# Mutating a minibinder against HypA

The target is hydrogenase maturation factor HypA from Candidatus Bathyarchaeota archaeon.

Target sequence: MLHEFSTAQTIIETIIKVAEKHNAKCVTEVNLEIGALTLLNIEQLTFSLKVLSEKTIVEGAKFKINYTPVKLKCLKCGYENIVKAEELNYEWPEFVFQFKCLKCGSKEVEAVEGKSCIIKDIKIKV

Starting binder sequence: MSKQIEKLLEILGRAIKSFYKEARKAAKLPDPGTAKQALEIIEIFYGKEIAKILRKIREVLEKEQ

Predicted starting complex, target first:
């Protein structure tokens, strides 16, 4: 649990701006994609989203959240492999050291996907 | 005290509990260099998070006057 409140605050602010641009009376559904490397606790994120949505046009909206897996690119051989969120060890310090290329074994790898939090879409009433 | 402030205080309490838990784990790491790095990261991230929660509480209190 690290950035749940800050992330929720940004999400709610962004949703309100988009919804107001479209003259929405309320937001009914929000679809989120959460990168596995964000380390966000989904229960805590959802709670913060609900609290921050109170007394706004987002109040009562349904939040649908999906994890995005990690895509690693080897800096030595270029091989790309996917690590699913459920395959990650989230315990410190093992989390930092678990990444290596499945082809050549190098620890010189870069995460090219799995680091973002994305609002995929929202549903509104006008 | 409004219900929203009560919920924000709950979020604050969870953040402080998590900060304490992670700081204890980091301080117990066997390599002092790794422990120092972990504690520096924890200080920055939890400090910013706690400050943002407190700012939101102040904003809500001001609007309820």
């Amino acid at each position: 649990m690290l950035h749940e409140f800050s992330t929720a605050q940004t999400i709610i602010e962004t949703i309100i701006k988009v919804a107001e641009k479209h003259n929405a009376k309320c937001v009914t559904e929000v679809n989120l994609e959460i990168g596995a490397l964000t380390l966000l606790n989904i229960e805590q994120l959802t709670f913060s989203l609900k609290v921050l949505s109170e007394k706004t046009i987002v109040e009562g909206a349904k939040f649908k959240i999906n994890y995005t897996p990690v895509k690693l690119k080897c800096l030595k051989c270029g091989y790309e492999n996917i690590v699913k969120a459920e395959e990650l060890n989230y315990e410190w310090p093992e989390f930092v050291f678990q990444f290596k290329c499945l082809k050549c074994g190098s620890k010189e790898v870069e995460a090219v996907e799995g680091k973002s939090c994305i609002i995929k879409d929202i549903k509104i009433k006008v | 005290m409004s219900k929203q402030i009560e919920k924000l205080l709950e979020i604050l309490g969870r953040a402080i509990k998590s900060f304490y838990k992670e700081a204890r784990k980091a301080a117990k790491l066997p390599d002092p260099g790794t422990a120092k790095q972990a504690l520096e990261i924890i200080e920055i991230f939890y400090g910013k998070e706690i400050a943002k929660i407190l700012r939101k509480i102040r904003e809500v209190l001001e609007k309820e006057q």

All structures and binding outcomes here are computed predictions, not measurements.

## K52A

If the binder carries K52A, does its predicted binding get stronger?

Prediction: Yes, it gets stronger. Lys52, on the binder's second helix, rests against target Phe5 and hydrogen-bonds to target Ser6. Alanine keeps only the Phe5 contact, which suggests that the hydrogen bond does not repay the cost of confining a long, charged side chain. This variant becomes the current lead.

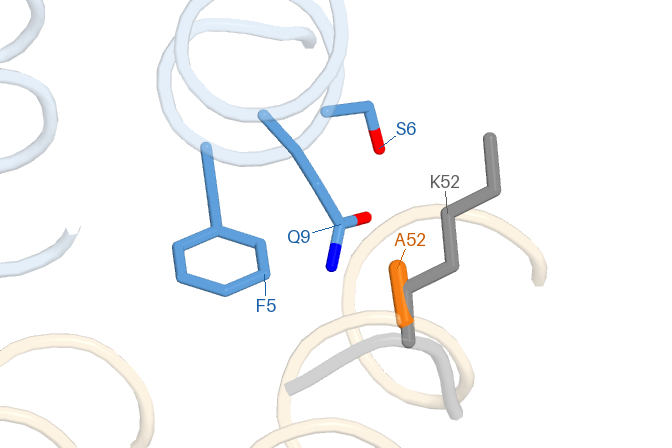
K52A beside target Phe5, Ser6 and Gln9, with the old side chain gray, the new one orange and target residues blue. Dashes in these pictures mark polar contacts in a single prediction; the text follows the consensus of the predictions, so the two can differ.

## E49M

Is the E49M variant expected to bind less or more avidly than the current lead?

Prediction: Far less avidly. Binder Glu49 touches target His3 and Phe5, and hydrogen-bonds to target Ser6 and the backbone of residues 4 to 6. Its carboxylate probably caps the exposed amides where that target helix begins. Methionine cannot do this, and no reliable binding arrangement emerges. Glu49 stays.

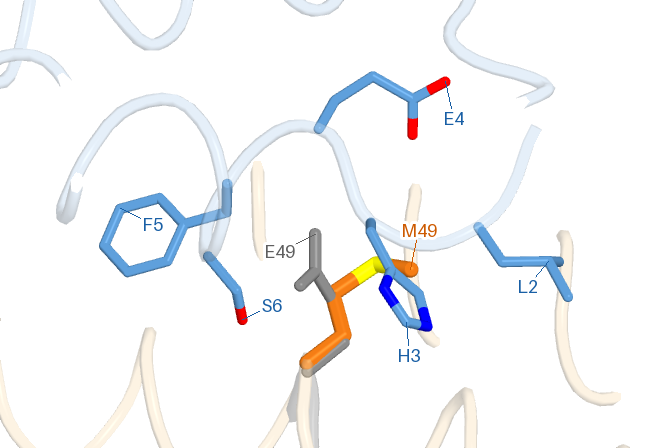
E49M overlaid on the earlier design's pose, with target residues Leu2 to Ser6.

## I53F

What is the modelled binding outcome of I53F?

Prediction: A large reduction. Binder Ile53 lies against target Phe5, whereas the phenylalanine variant cannot be placed on the target with confidence. The larger ring may crowd Phe5 or disturb the binder's own helix packing. Isoleucine is kept.

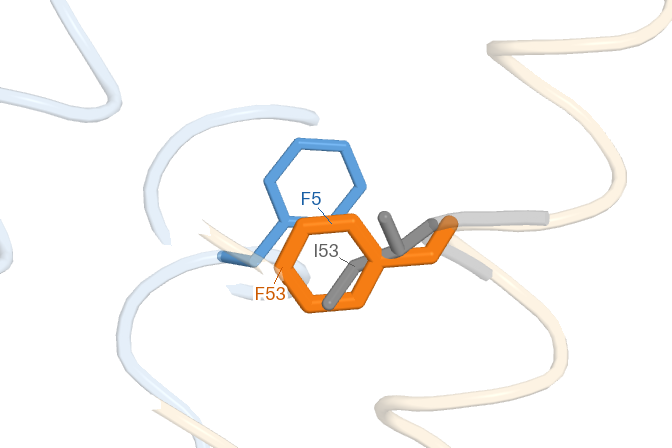
I53F beside target Phe5.

## L8I, I11L and Y46E

After L8I, I11L and Y46E, is the binder expected to attach better?

Prediction: No, it attaches much less well. On the binder's first helix, Leu8 and Ile11 both touch target Phe5 and Val51, with Ile11 also reaching target Phe47 and Ser48. Binder Tyr46 meets target Leu2. The variant has no dependable docking position and is dropped. Altered branching or the new charge could be responsible.

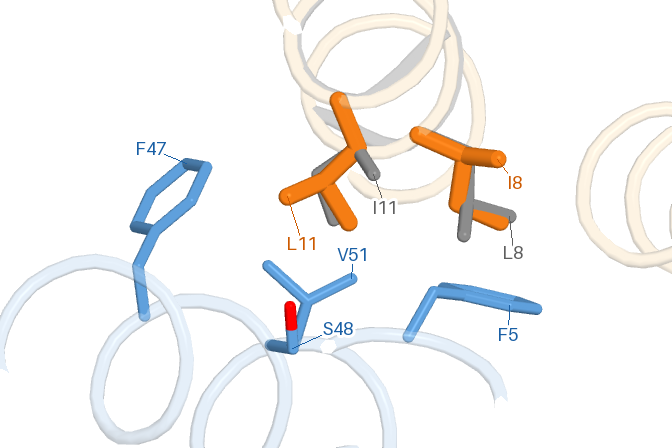
I11L and L8I with target Phe5, Phe47, Ser48 and Val51.

## E49L

Is E49L bad news for predicted binding?

Prediction: Yes, very bad news. Leucine cannot accept the hydrogen bonds that binder Glu49 receives from the start of the target helix, and the complex becomes uncertain. As with methionine, hydrophobic bulk seems a poor substitute, so glutamate remains.

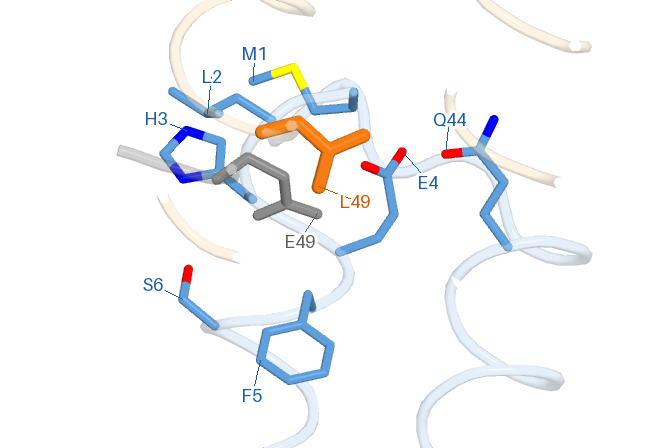
E49L with target residues Met1 to Ser6 and Gln44.

## K7V

Is the K7V variant a predicted improvement over the current lead?

Prediction: No, it is a step backward. Binder Lys7 lies along target Phe47 and Val51 and forms a salt bridge with target Glu54. Valine preserves the packing but loses the charge pair, a likely cause of the decline. Nearby, binder Gln4 loses its hydrogen bond to the target backbone, and new contacts farther away do not compensate. Lys7 stays.

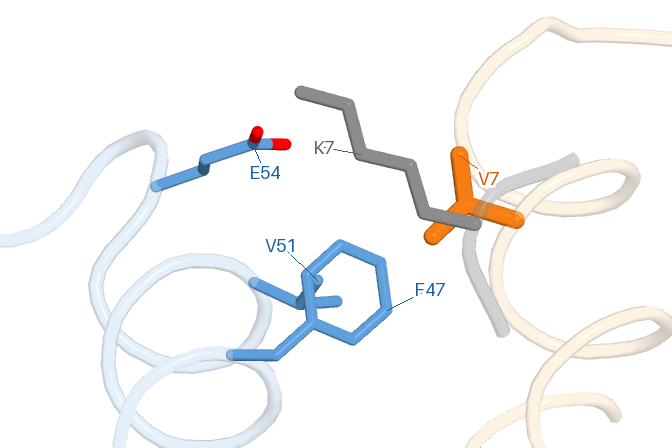
K7V with target Phe47, Val51 and Glu54.

## L8F

If the binder carries L8F, does its computed binding strengthen?

Prediction: No, it weakens instead. Phenylalanine keeps leucine's contacts with target Phe5 and Val51 and adds target Leu52. However, binder Gln4, Lys7 and Lys56 lose their respective contacts with target Val51, Phe47 and Leu52. The ring may fit at its neighbours' expense, and it is not adopted.

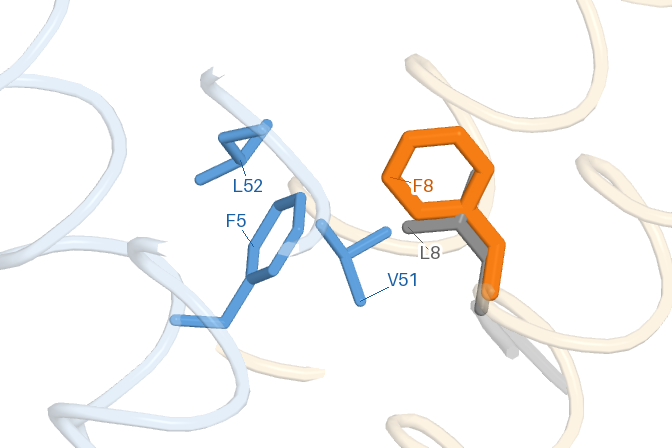
L8F with target Phe5, Val51 and Leu52.

## Q4D, R14Y and I53T

Is the variant with Q4D, R14Y and I53T predicted to bind less or more avidly?

Prediction: Far less avidly. In the current lead, Gln4 hydrogen-bonds to the backbone of target Val51, Arg14 touches target Phe47, and Ile53 touches target Phe5. The variant finds no convincing placement and is set aside. Aspartate might repel target Glu54, or threonine might cover Phe5 poorly, but the three effects are entangled.

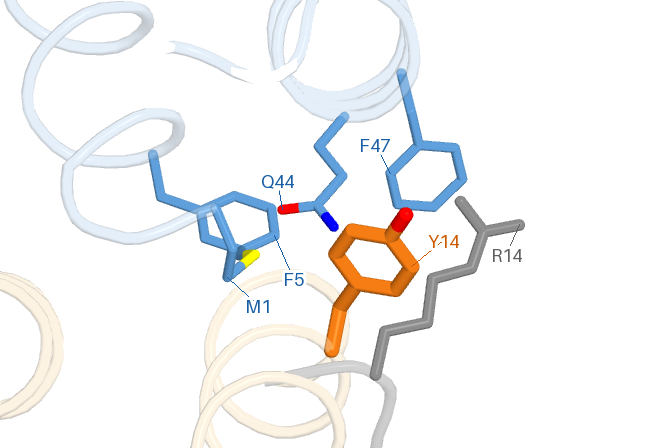
R14Y with target Met1, Phe5, Gln44 and Phe47.

## R14Y

What is the computed binding outcome of R14Y alone?

Prediction: An improvement. This first-helix position trades target Phe47 for target Gln44, perhaps because a flat, neutral ring suits that surface. Binder Thr34 also gains target Trp92, while binder Phe45 loses target Leu2. R14Y joins the current lead, and suspicion for the previous result shifts to Q4D, I53T or the combination.

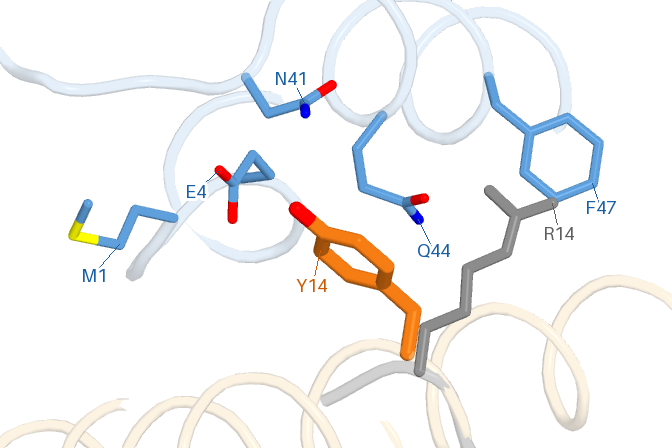
R14Y with target Met1, Glu4, Asn41, Gln44 and Phe47.

## Q4L, L8E and E22F

After Q4L, L8E and E22F, does the modelled binder attach better than before?

Prediction: No, far less well. Binder Gln4 contacts target Val51 and Glu54, binder Leu8 meets target Phe5 and Val51, and binder Glu22 only grazes target Met1. With all three replaced, no trustworthy complex emerges. A charge in Leu8's hydrophobic surroundings is a plausible cause, though it is not tested alone. The current lead stands.

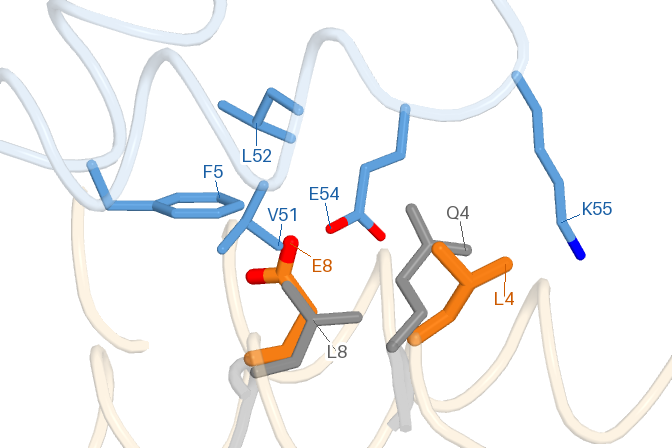
L8E and Q4L overlaid on the earlier design's pose, with target Phe5, Val51, Leu52, Glu54 and Lys55.

## E10A, S18V and K56Y

Are E10A, S18V and K56Y bad news for expected binding?

Prediction: No, neither good nor bad. E10A gives up contact with target Phe47, while S18V turns a faint touch on target Met1 into packing against Met1 and Leu2. Binder Tyr56 meets target Phe5 and Leu52, as lysine does. Gains and losses may cancel, and none of these mutations is kept.

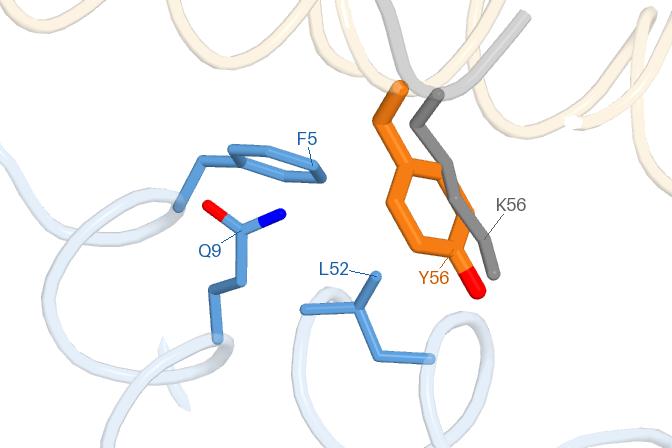
K56Y with target Phe5, Gln9 and Leu52.

## Q4R, K25R and F45D

Is the variant with Q4R, K25R and F45D a predicted improvement over the current lead?

Prediction: Yes, a large improvement. Binder Arg4 exchanges glutamine's hydrogen bond to target Val51 for a salt bridge with target Glu54, despite the like charge of target Lys55 nearby. Binder Asp45 keeps phenylalanine's contact with target His3 and adds a hydrogen bond to it. Binder Arg25 loses lysine's salt bridge to target Glu91 and only brushes target Tyr90 and Trp92.

Among other shifts, binder Glu22 gains a hydrogen bond to target Trp92, and binder Leu8 leaves target Phe5. The new polar pairings may explain the gain, but no single mutation can take the credit. All three are carried forward.

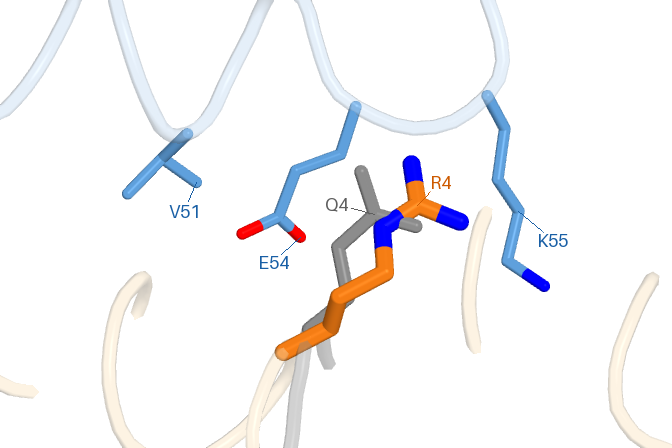
Q4R with target Val51, Glu54 and Lys55.

## E49R

If the binder carries E49R, does its predicted binding get stronger?

Prediction: No, it weakens sharply. Binder Glu49 still hydrogen-bonds to target Ser6 and the backbone of Phe5 and Ser6. Arginine brings donors and a positive charge to a site that appears to need acceptors, and the binder's position becomes unresolved. Glutamate is retained.

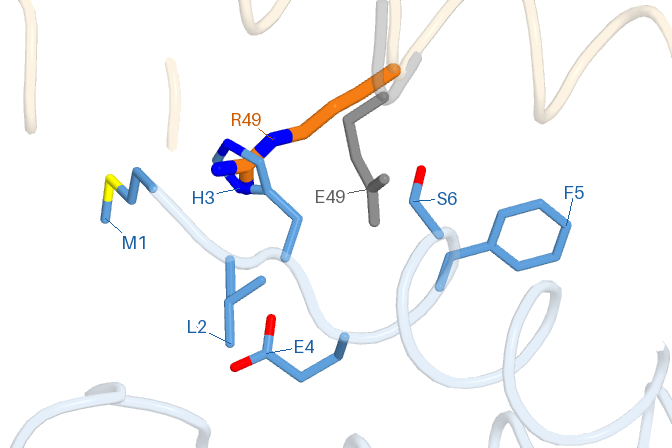
E49R overlaid on the earlier design's pose, with target residues Met1 to Ser6.

## Q37H

Is the Q37H variant expected to bind less or more avidly than the current lead?

Prediction: About equally avidly. Gln37, on the binder's second helix, leans on target Pro93, which histidine scarcely reaches. Target Trp92 loses its hydrogen bond with binder Glu22 but regains contact with binder Leu29. This target loop seems to tolerate such exchanges. Gln37 stays.

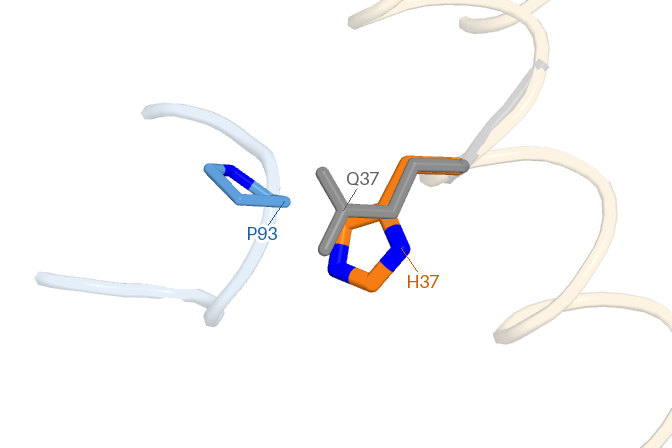
Q37H beside target Pro93.

## D45Y

What is the modelled binding outcome of D45Y?

Prediction: A reduction. Tyrosine settles against target Leu2, abandoning aspartate's packing and hydrogen bond with target His3. Binder Tyr14, Glu22 and Gln37 also lose contacts, although others appear. A small polar residue seems to suit this spot better than a ring, and Asp45 is kept.

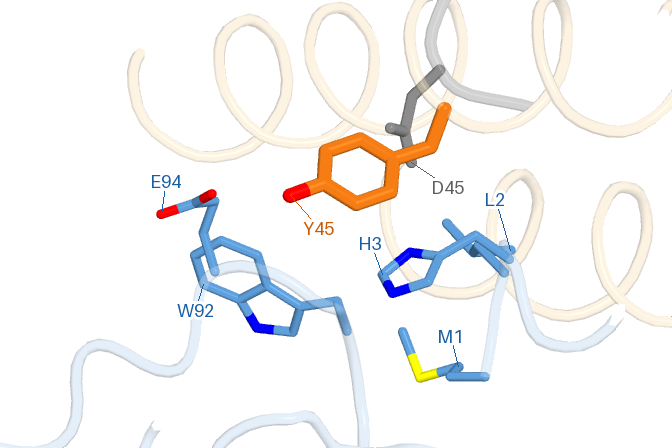
D45Y with target Met1, Leu2, His3, Trp92 and Glu94.

## L8Q, E49Q and K56R

After L8Q, E49Q and K56R, is the binder predicted to attach better?

Prediction: No, much less well. Binder Leu8 covers target Val51, binder Lys56 lies on target Phe5 and Leu52, and binder Glu49 holds the start of the target helix. The variant lacks a credible bound arrangement and is discarded. Losing the carboxylate fits the other results at position 49, though the companion mutations may contribute.

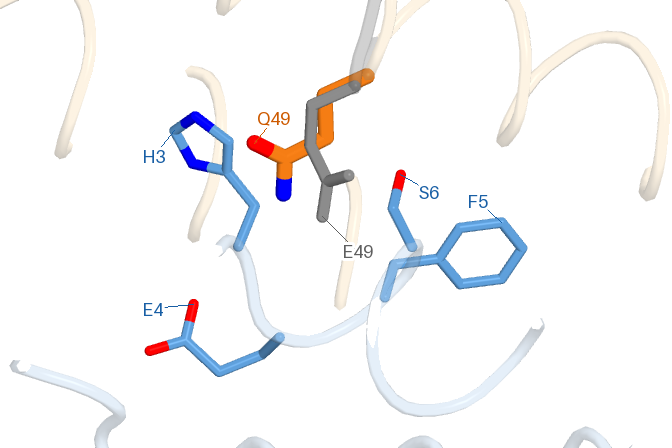
E49Q overlaid on the earlier design's pose, with target His3, Glu4, Phe5 and Ser6.

## E22D

Is E22D bad news for computed binding?

Prediction: No, neither good nor bad. Binder Glu22 hydrogen-bonds to target Tyr90 and Trp92, whereas the shorter aspartate merely skims target Met1. The hydrogen bond between binder Asp45 and target His3 also disappears. The contacts do not explain why these losses cost so little. The current lead is unchanged.

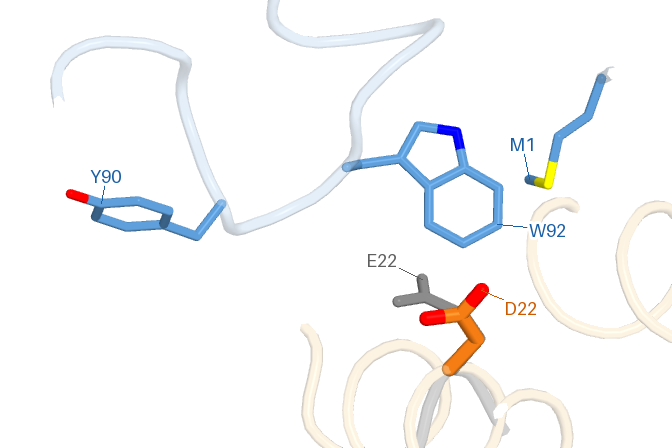
E22D with target Met1, Tyr90 and Trp92.

## L8Y

Is the L8Y variant a predicted improvement over the current lead?

Prediction: No, it is on par. Binder Leu8 now touches only target Val51, and tyrosine adds target Phe5 and Leu52, while binder Gln37 loses target Pro93. As with L8F, a ring reaches more surface without evident benefit, so leucine remains.

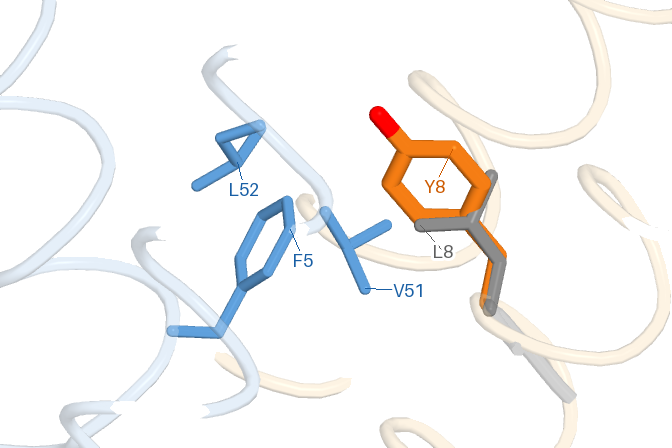
L8Y with target Phe5, Val51 and Leu52.

## What HypA wants from a binder

The best design overall carries Q4R, R14Y, K25R, F45D and K52A. Its interface is modelled with confidence, and it is predicted to bind far better than the starting binder.

Final binder sequence: MSKRIEKLLEILGYAIKSFYKEARRAAKLPDPGTAKQALEIIEIDYGKEIAAILRKIREVLEKEQ

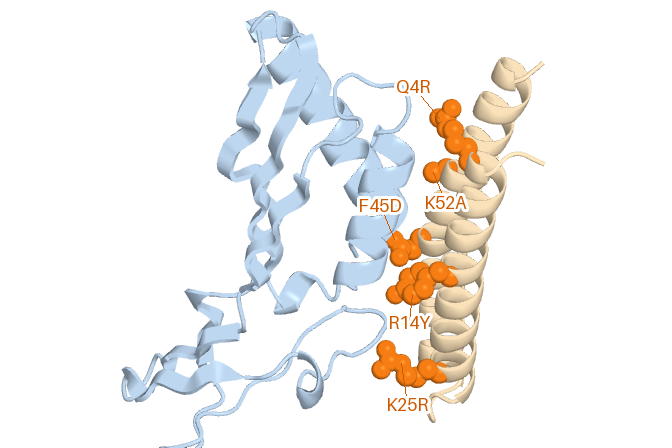
The final complex, with the target pale blue, the binder pale orange and side chains that differ from the start as orange spheres.

Most consistently, the predictions favor glutamate at binder position 49, accepting hydrogen bonds at target Phe5 and Ser6. Around target Phe5, Phe47 and Val51, they favor aliphatic packing from binder Leu8, Ile11 and Ile53, with a small alanine at 52. They also favor positive side chains at binder positions 4 and 7 facing target Glu54, tyrosine at 14 against target Gln44, and aspartate at 45 beside target His3, although Arg4 is supported only as part of a combination. Contacts from binder positions 22 and 37 to the target loop around Trp92 appear more forgiving.

The predictions argue against replacing binder Glu49, exchanging Lys7 for valine, or placing bulky rings at 45 or 53. At binder position 8, aromatic residues bring no predicted gain, and glutamate and glutamine are suspect, though each appears only alongside other mutations.